# Minibinder designs against a T9SS type A sorting domain-containing protein

The target was a T9SS type A sorting domain-containing protein from an Aerophobetes bacterium.

Target sequence: MRADLKVGLPAVAPALESLIVYPNPFKAAAGHSYITFEALTKEVTIRIFTLSGELVRKVELPFQYSWNWDLKNEQGEDVARGIYLYLVTNEAGEMRRGKIAVL

Starting binder sequence: SISPKDAKKFKAFYDRNRELAEKYGLSVEEANLFESGEMSEEGEEKMIMFVHDNWDEFEEFLKEQ

The two are predicted to dock like this:
């Protein structure tokens, strides 16, 4: 098997161009449990902000194809309904931004 | 519920864009419930989706404030 023989870990994406963030909108009443950030590269940082620019959540992911946001802030509290902004960066200098509706 | 800071921004955007907001089922009566804190869960969802779907206009509106 190839260099990705390390059990349980999928290969990361080669670039953030394929990043997808879903579901959007997020709605717990529709059975959604997480917002998934998928097709991550190596050495990713994900930051989630309120509209006013306050940091909601930050994670650093050295080698992970995807990450699930459980809709909690840094204090472990459920976030309010609204619109949130995300910034995904990596050590290669790539950056992707977007918005999410939390219903 | 929507945070007070977001609710203020969303309501201000609604006031400048009432005709567009009507397409989301947001009547003036419903929008005024935002200011009193009495808007239903369904109304909050309509407001959030109204802003989300019209994001470019909302960002431009915020720059003008």
């Amino acid at each position: 098997m190839r260099a990705d023989l390390k059990v349980g870990l999928p290969a990361v994406a080669p670039a953030l161009e394929s990043l997808i963030v879903y579901p959007n909108p997020f709605k717990a009443a529709a059975g959604h449990s997480y917002i998934t950030f998928e097709a991550l590269t190596k050495e990713v940082t994900i930051r989630i902000f309120t509209l006013s620019g306050e940091l909601v959540r930050k994670v650093e992911l050295p080698f992970q194809y995807s990450w699930n946001w459980d809709l909690k802030n840094e204090q472990g509290e459920d976030v309010a309904r609204g619109i949130y902004l995300y910034l995904v960066t990596n050590e290669a200098g790539e950056m992707r931004r977007g918005k999410i509706a939390v219903l | 519920s929507i945070s007070p800071k977001d609710a203020k921004k969303f309501k201000a955007f609604y006031d400048r864009n009432r005709e567009l907001a009507e397409k989301y089922g947001l009547s003036v009566e419903e929008a005024n419930l935002f200011e009193s804190g009495e808007m239903s869960e369904e109304g909050e969802e309509k407001m959030i989706m109204f802003v989300h779907d019209n994001w470019d206009e909302f960002e431009e509106f915020l720059k003008e404030q």

All structures and effects on binding were computed, not measured.

## 1. Position 55

Changing binder tryptophan 55 to phenylalanine increased predicted affinity. Both rings, in helix 4, packed against target Leu51, Ile83, Leu85 and Lys99. The smaller ring may have suited this largely nonpolar patch better, although the contacts showed no difference. This became the working design.

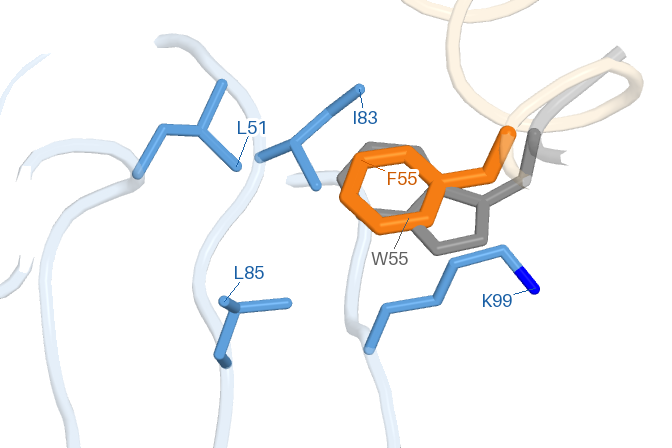
Tryptophan 55 (old side chain, gray) to phenylalanine (new, orange), with target Leu51, Ile83, Leu85 and Lys99 (blue). Throughout, dashed lines are the polar contacts of just the one model drawn; the text goes by what most predictions agree on, which may be fewer bonds.

## 2. Positions 10, 52 and 57

Changing phenylalanine 10 to tyrosine, histidine 52 to tyrosine and glutamate 57 to methionine left predicted affinity about the same. Binder Tyr10 traded packing on target Ile83 for a hydrogen bond to its backbone. Tyr52 kept the histidine's contacts and added target Ile100, while position 57 had no steady contact. None of the changes was kept.

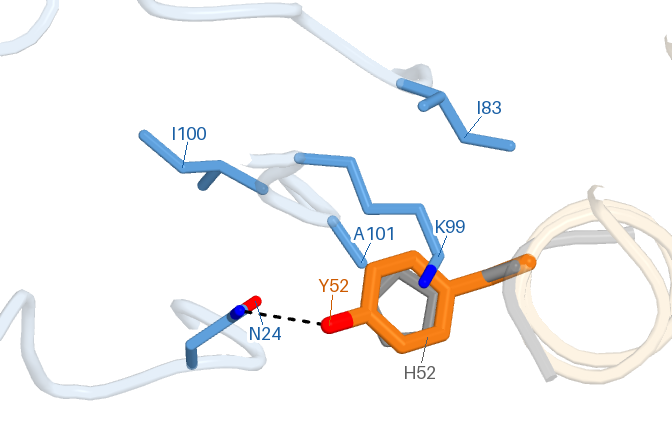
Histidine 52 to tyrosine, with target Asn24, Ile83, Lys99, Ile100 and Ala101.

## 3. Positions 2, 9 and 58

Isoleucine 2 to valine, lysine 9 to leucine and phenylalanine 58 to isoleucine together gave a much poorer predicted binder. Binder Val2 still met target Arg81, and Leu9 packed on target Leu51 and Ser52, which the lysine had only grazed. However, Ile58 lost target Leu51 and Phe55 lost target Ile83. This weaker nonpolar packing may have outweighed the gains, though no change was tested alone.

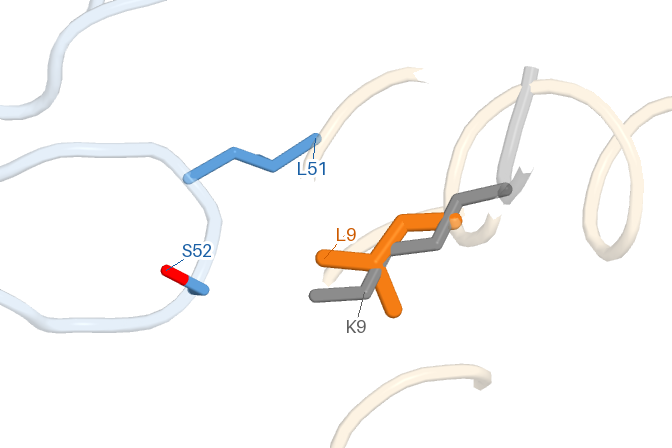
Lysine 9 to leucine, with target Leu51 and Ser52.

## 4. Positions 8, 18 and 52

For lysine 8 to arginine, arginine 18 to isoleucine and histidine 52 to tyrosine, the predicted effect was positive. Binder positions 8 and 18 made no steady target contact. Tyr52 retained the hydrogen bond to target Asn24 and packing on Ile83, Lys99 and Ala101, adding Ile100 and a hydrogen bond to the Lys99 backbone. The larger ring plausibly helped, but it had also appeared in design 2 without a net gain. All three changes entered the working design.

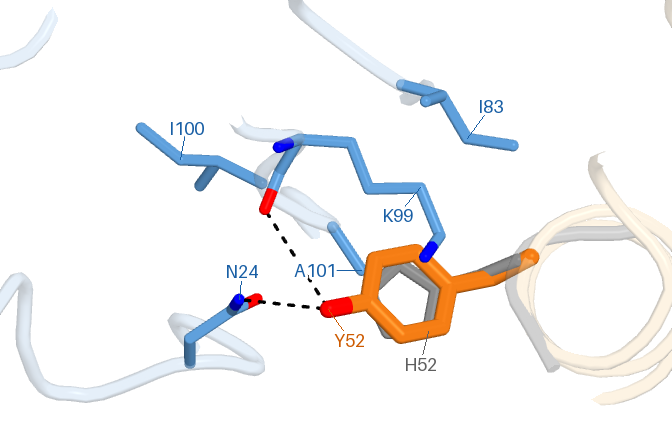
Histidine 52 to tyrosine, with target Asn24, Ile83, Lys99, Ile100 and Ala101.

## 5. Position 48

Predicted affinity fell sharply on changing isoleucine 48 to glutamate. The isoleucine, in helix 4, had packed on target Arg81, Gly82 and Leu103. Glutamate lost Gly82, and binder Ser1 lost its backbone hydrogen bond with Arg81, although binder Glu41 gained a salt bridge there. A charge was probably costly in this closely packed spot.

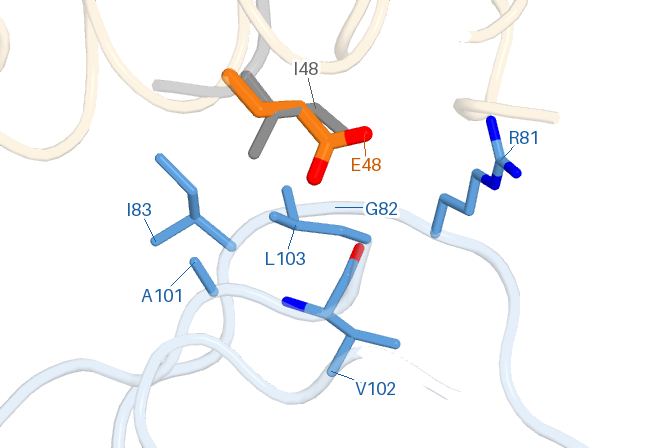
Isoleucine 48 to glutamate, with target Arg81, Gly82, Ile83, Ala101, Val102 and Leu103.

## 6. Positions 10, 49 and 51

The combination of phenylalanine 10 to tyrosine, methionine 49 to isoleucine and valine 51 to alanine had a strongly negative predicted effect. Binder Tyr10 kept its packing and added a hydrogen bond to the target Ile83 backbone, and Ile49 still met target Leu103. Ala51, unlike the valine, scarcely reached target Ile83. The resulting gap was one possible cause, but was not isolated.

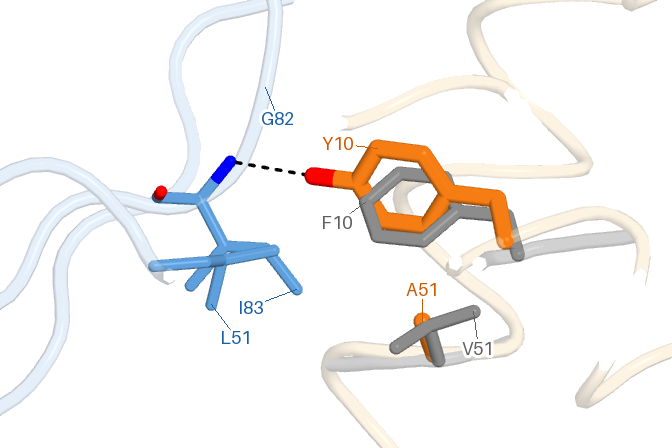
Phenylalanine 10 to tyrosine and valine 51 to alanine, with target Leu51, Gly82 and Ile83.

## 7. Position 23

Changing lysine 23 to glutamate was essentially neutral for predicted binding. Neither side chain, in helix 2, steadily contacted the target, which probably explained why reversing the charge mattered little. The working design kept lysine.

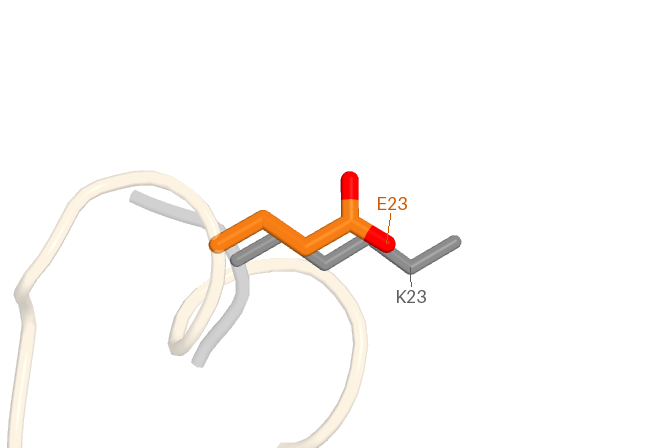
Lysine 23 to glutamate, with no target residue near enough to draw.

## 8. Position 52

Tyrosine 52 to proline produced a far poorer predicted binder. The tyrosine had spanned target Asn24, Ile83 and Lys99 through Ala101, whereas the variant could not be placed reliably on the target. Proline lacks both the aromatic ring and a backbone amide hydrogen, so it probably removed contacts and distorted helix 4.

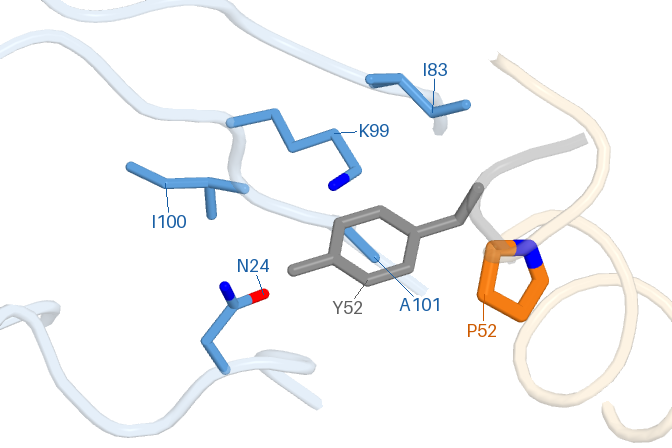
Tyrosine 52 to proline, overlaid on the earlier design's pose, with target Asn24, Ile83, Lys99, Ile100 and Ala101.

## 9. Position 5

With lysine 5 changed to arginine, predicted affinity held roughly steady. This helix 1 residue kept its salt bridge to target Glu54 and added a hydrogen bond to target Ser52. Either positive side chain appeared adequate, and lysine was retained.

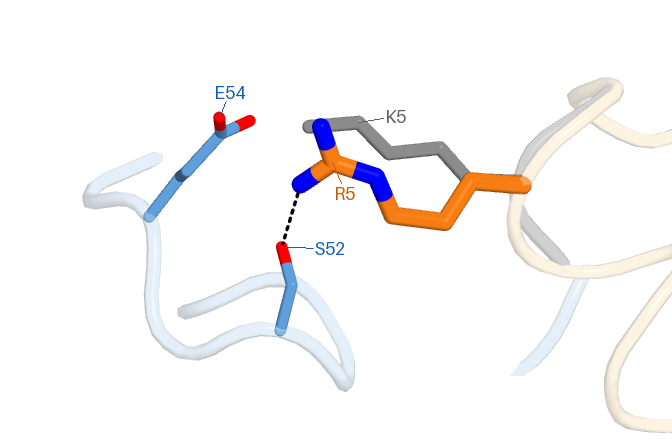
Lysine 5 to arginine, with target Ser52 and Glu54.

## 10. Position 49

Changing methionine 49 to phenylalanine decreased predicted affinity. The ring kept target Leu103 and also reached target Pro25, so the contacts did not explain the decline. Flexible methionine may have fitted this surface more easily.

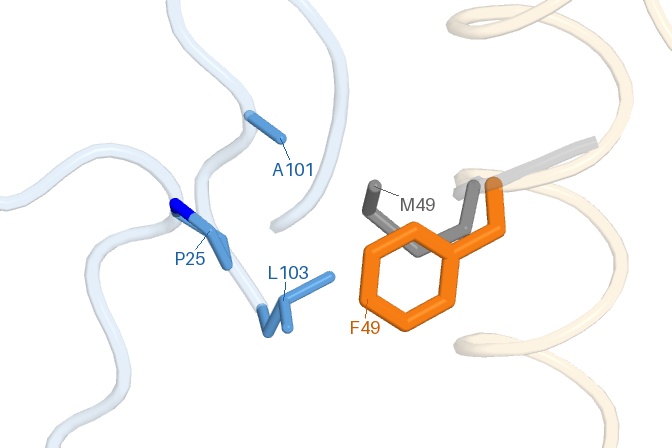
Methionine 49 to phenylalanine, with target Pro25, Ala101 and Leu103.

## 11. Position 34

Phenylalanine 34 to leucine gave a better predicted binder. Neither residue, in helix 3, had a steady target contact, but binder Glu41 gained packing and a salt bridge with target Arg81. The effect may have been indirect, through the seating of helix 4. Leu34 joined the working design.

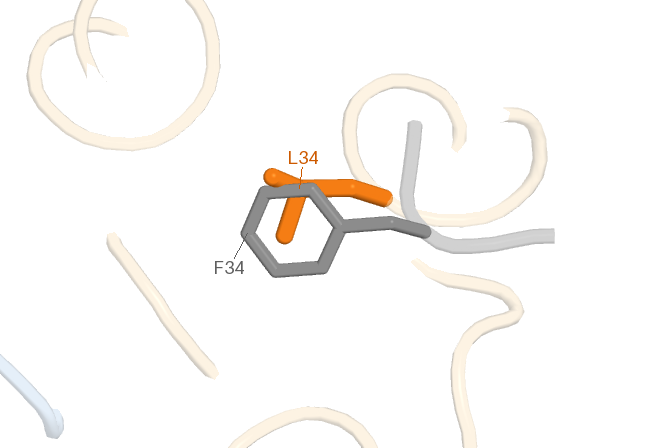
Phenylalanine 34 to leucine, with no target residue near enough to draw.

## 12. Position 45

Changing glutamate 45 to alanine made little difference to predicted affinity. The salt bridge to target Lys27 disappeared, while packing on target Leu103 remained. The charge pair apparently contributed little, as is common near solvent. The working design was unchanged.

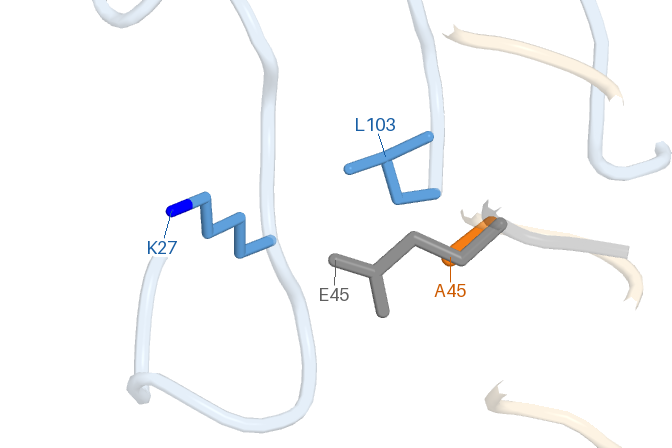
Glutamate 45 to alanine, with target Lys27 and Leu103.

## 13. Position 48

The predicted effect of isoleucine 48 to tryptophan was strongly negative. Tryptophan still packed on target Arg81, Gly82 and Leu103, but binder Ser1 and Ile2 lost Arg81, and binder Lys9 lost its hydrogen bond to target Ser52. The bulky ring probably displaced the binder's N-terminal region. Together with design 5, this suggested that both size and nonpolar character mattered here.

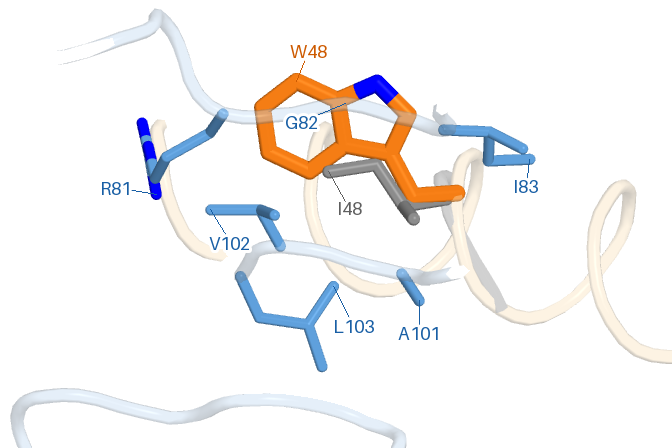
Isoleucine 48 to tryptophan, with target Arg81, Gly82, Ile83, Ala101, Val102 and Leu103.

## 14. Position 52

Predicted affinity decreased when tyrosine 52 was changed to leucine. Leucine still packed on target Ile83, Lys99 and Ala101, but lost Ile100 and the hydrogen bond to Asn24. The site seemed to reward tyrosine's reach and polar tip.

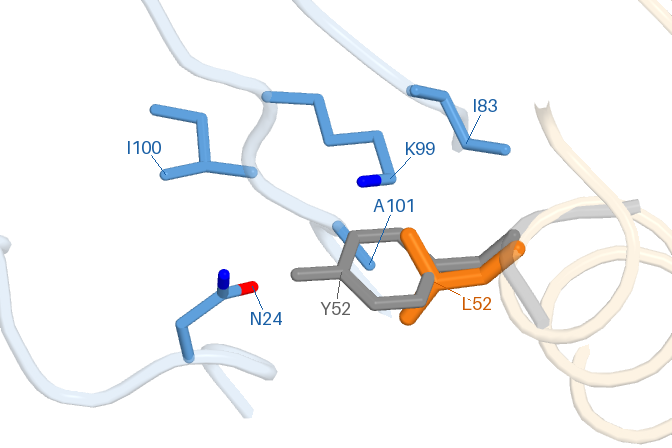
Tyrosine 52 to leucine, with target Asn24, Ile83, Lys99, Ile100 and Ala101.

## 15. Position 1

Serine 1 to leucine had no clear predicted effect. This terminal residue's hydrogen bond with target Arg81 ran from backbone to backbone, so either side chain could support it. Serine was retained.

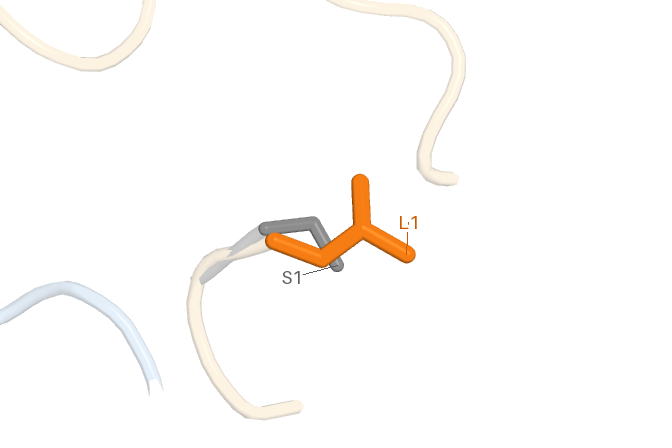
Serine 1 to leucine, with no target residue near enough to draw.

## 16. Position 45

Changing glutamate 45 to glutamine yielded a comparable predicted binder. Like alanine, glutamine kept target Leu103 and lost the salt bridge to target Lys27, again suggesting that the charge was dispensable. Binder Ser1 also lost its bond to target Arg81. The change was not adopted.

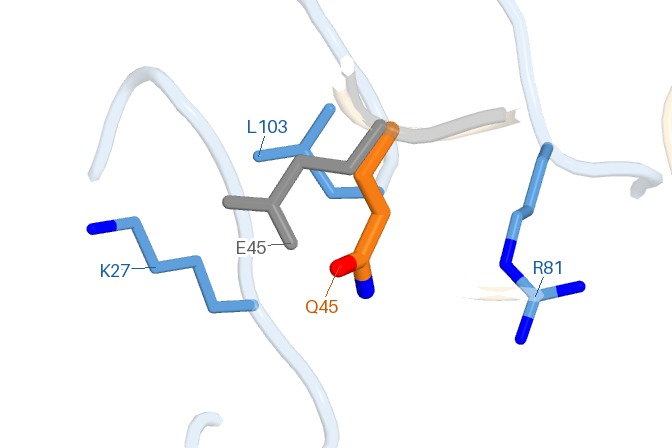
Glutamate 45 to glutamine, with target Lys27, Arg81 and Leu103.

## Final design and target preferences

Design 11 was the best overall, carrying Arg8, Ile18, Leu34, Tyr52 and Phe55. It was a far better predicted binder than the start, with a confidently modelled interface.

Final binder sequence: SISPKDARKFKAFYDRNIELAEKYGLSVEEANLLESGEMSEEGEEKMIMFVYDNFDEFEEFLKEQ

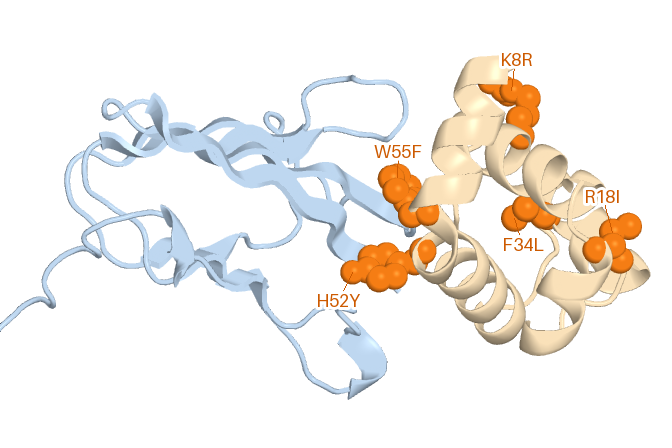
The final complex, with the target pale blue, the binder pale orange and side chains that differ from the start as orange spheres.

The predictions favored closely fitting side chains along binder helix 4. Position 48 suited compact, nonpolar isoleucine against target Arg81, Gly82 and Leu103. Position 52 suited tyrosine, which packed on target Lys99 through Ala101 while hydrogen bonding to Asn24. Phenylalanine was preferred to tryptophan at 55, and methionine to phenylalanine at 49. Binder Phe10, Val51 and Phe58 completed the cover over target Leu51 and Ile83, although their individual contributions were not isolated.

Among polar contacts, either lysine or arginine at binder position 5 paired with target Glu54, and binder Glu41 and Glu44 paired with target Arg81, whereas the charge at 45 appeared optional. The predictions argued against negative charge or bulk at 48, against proline or leucine at 52 and, less certainly, against smaller side chains at 51 and 58.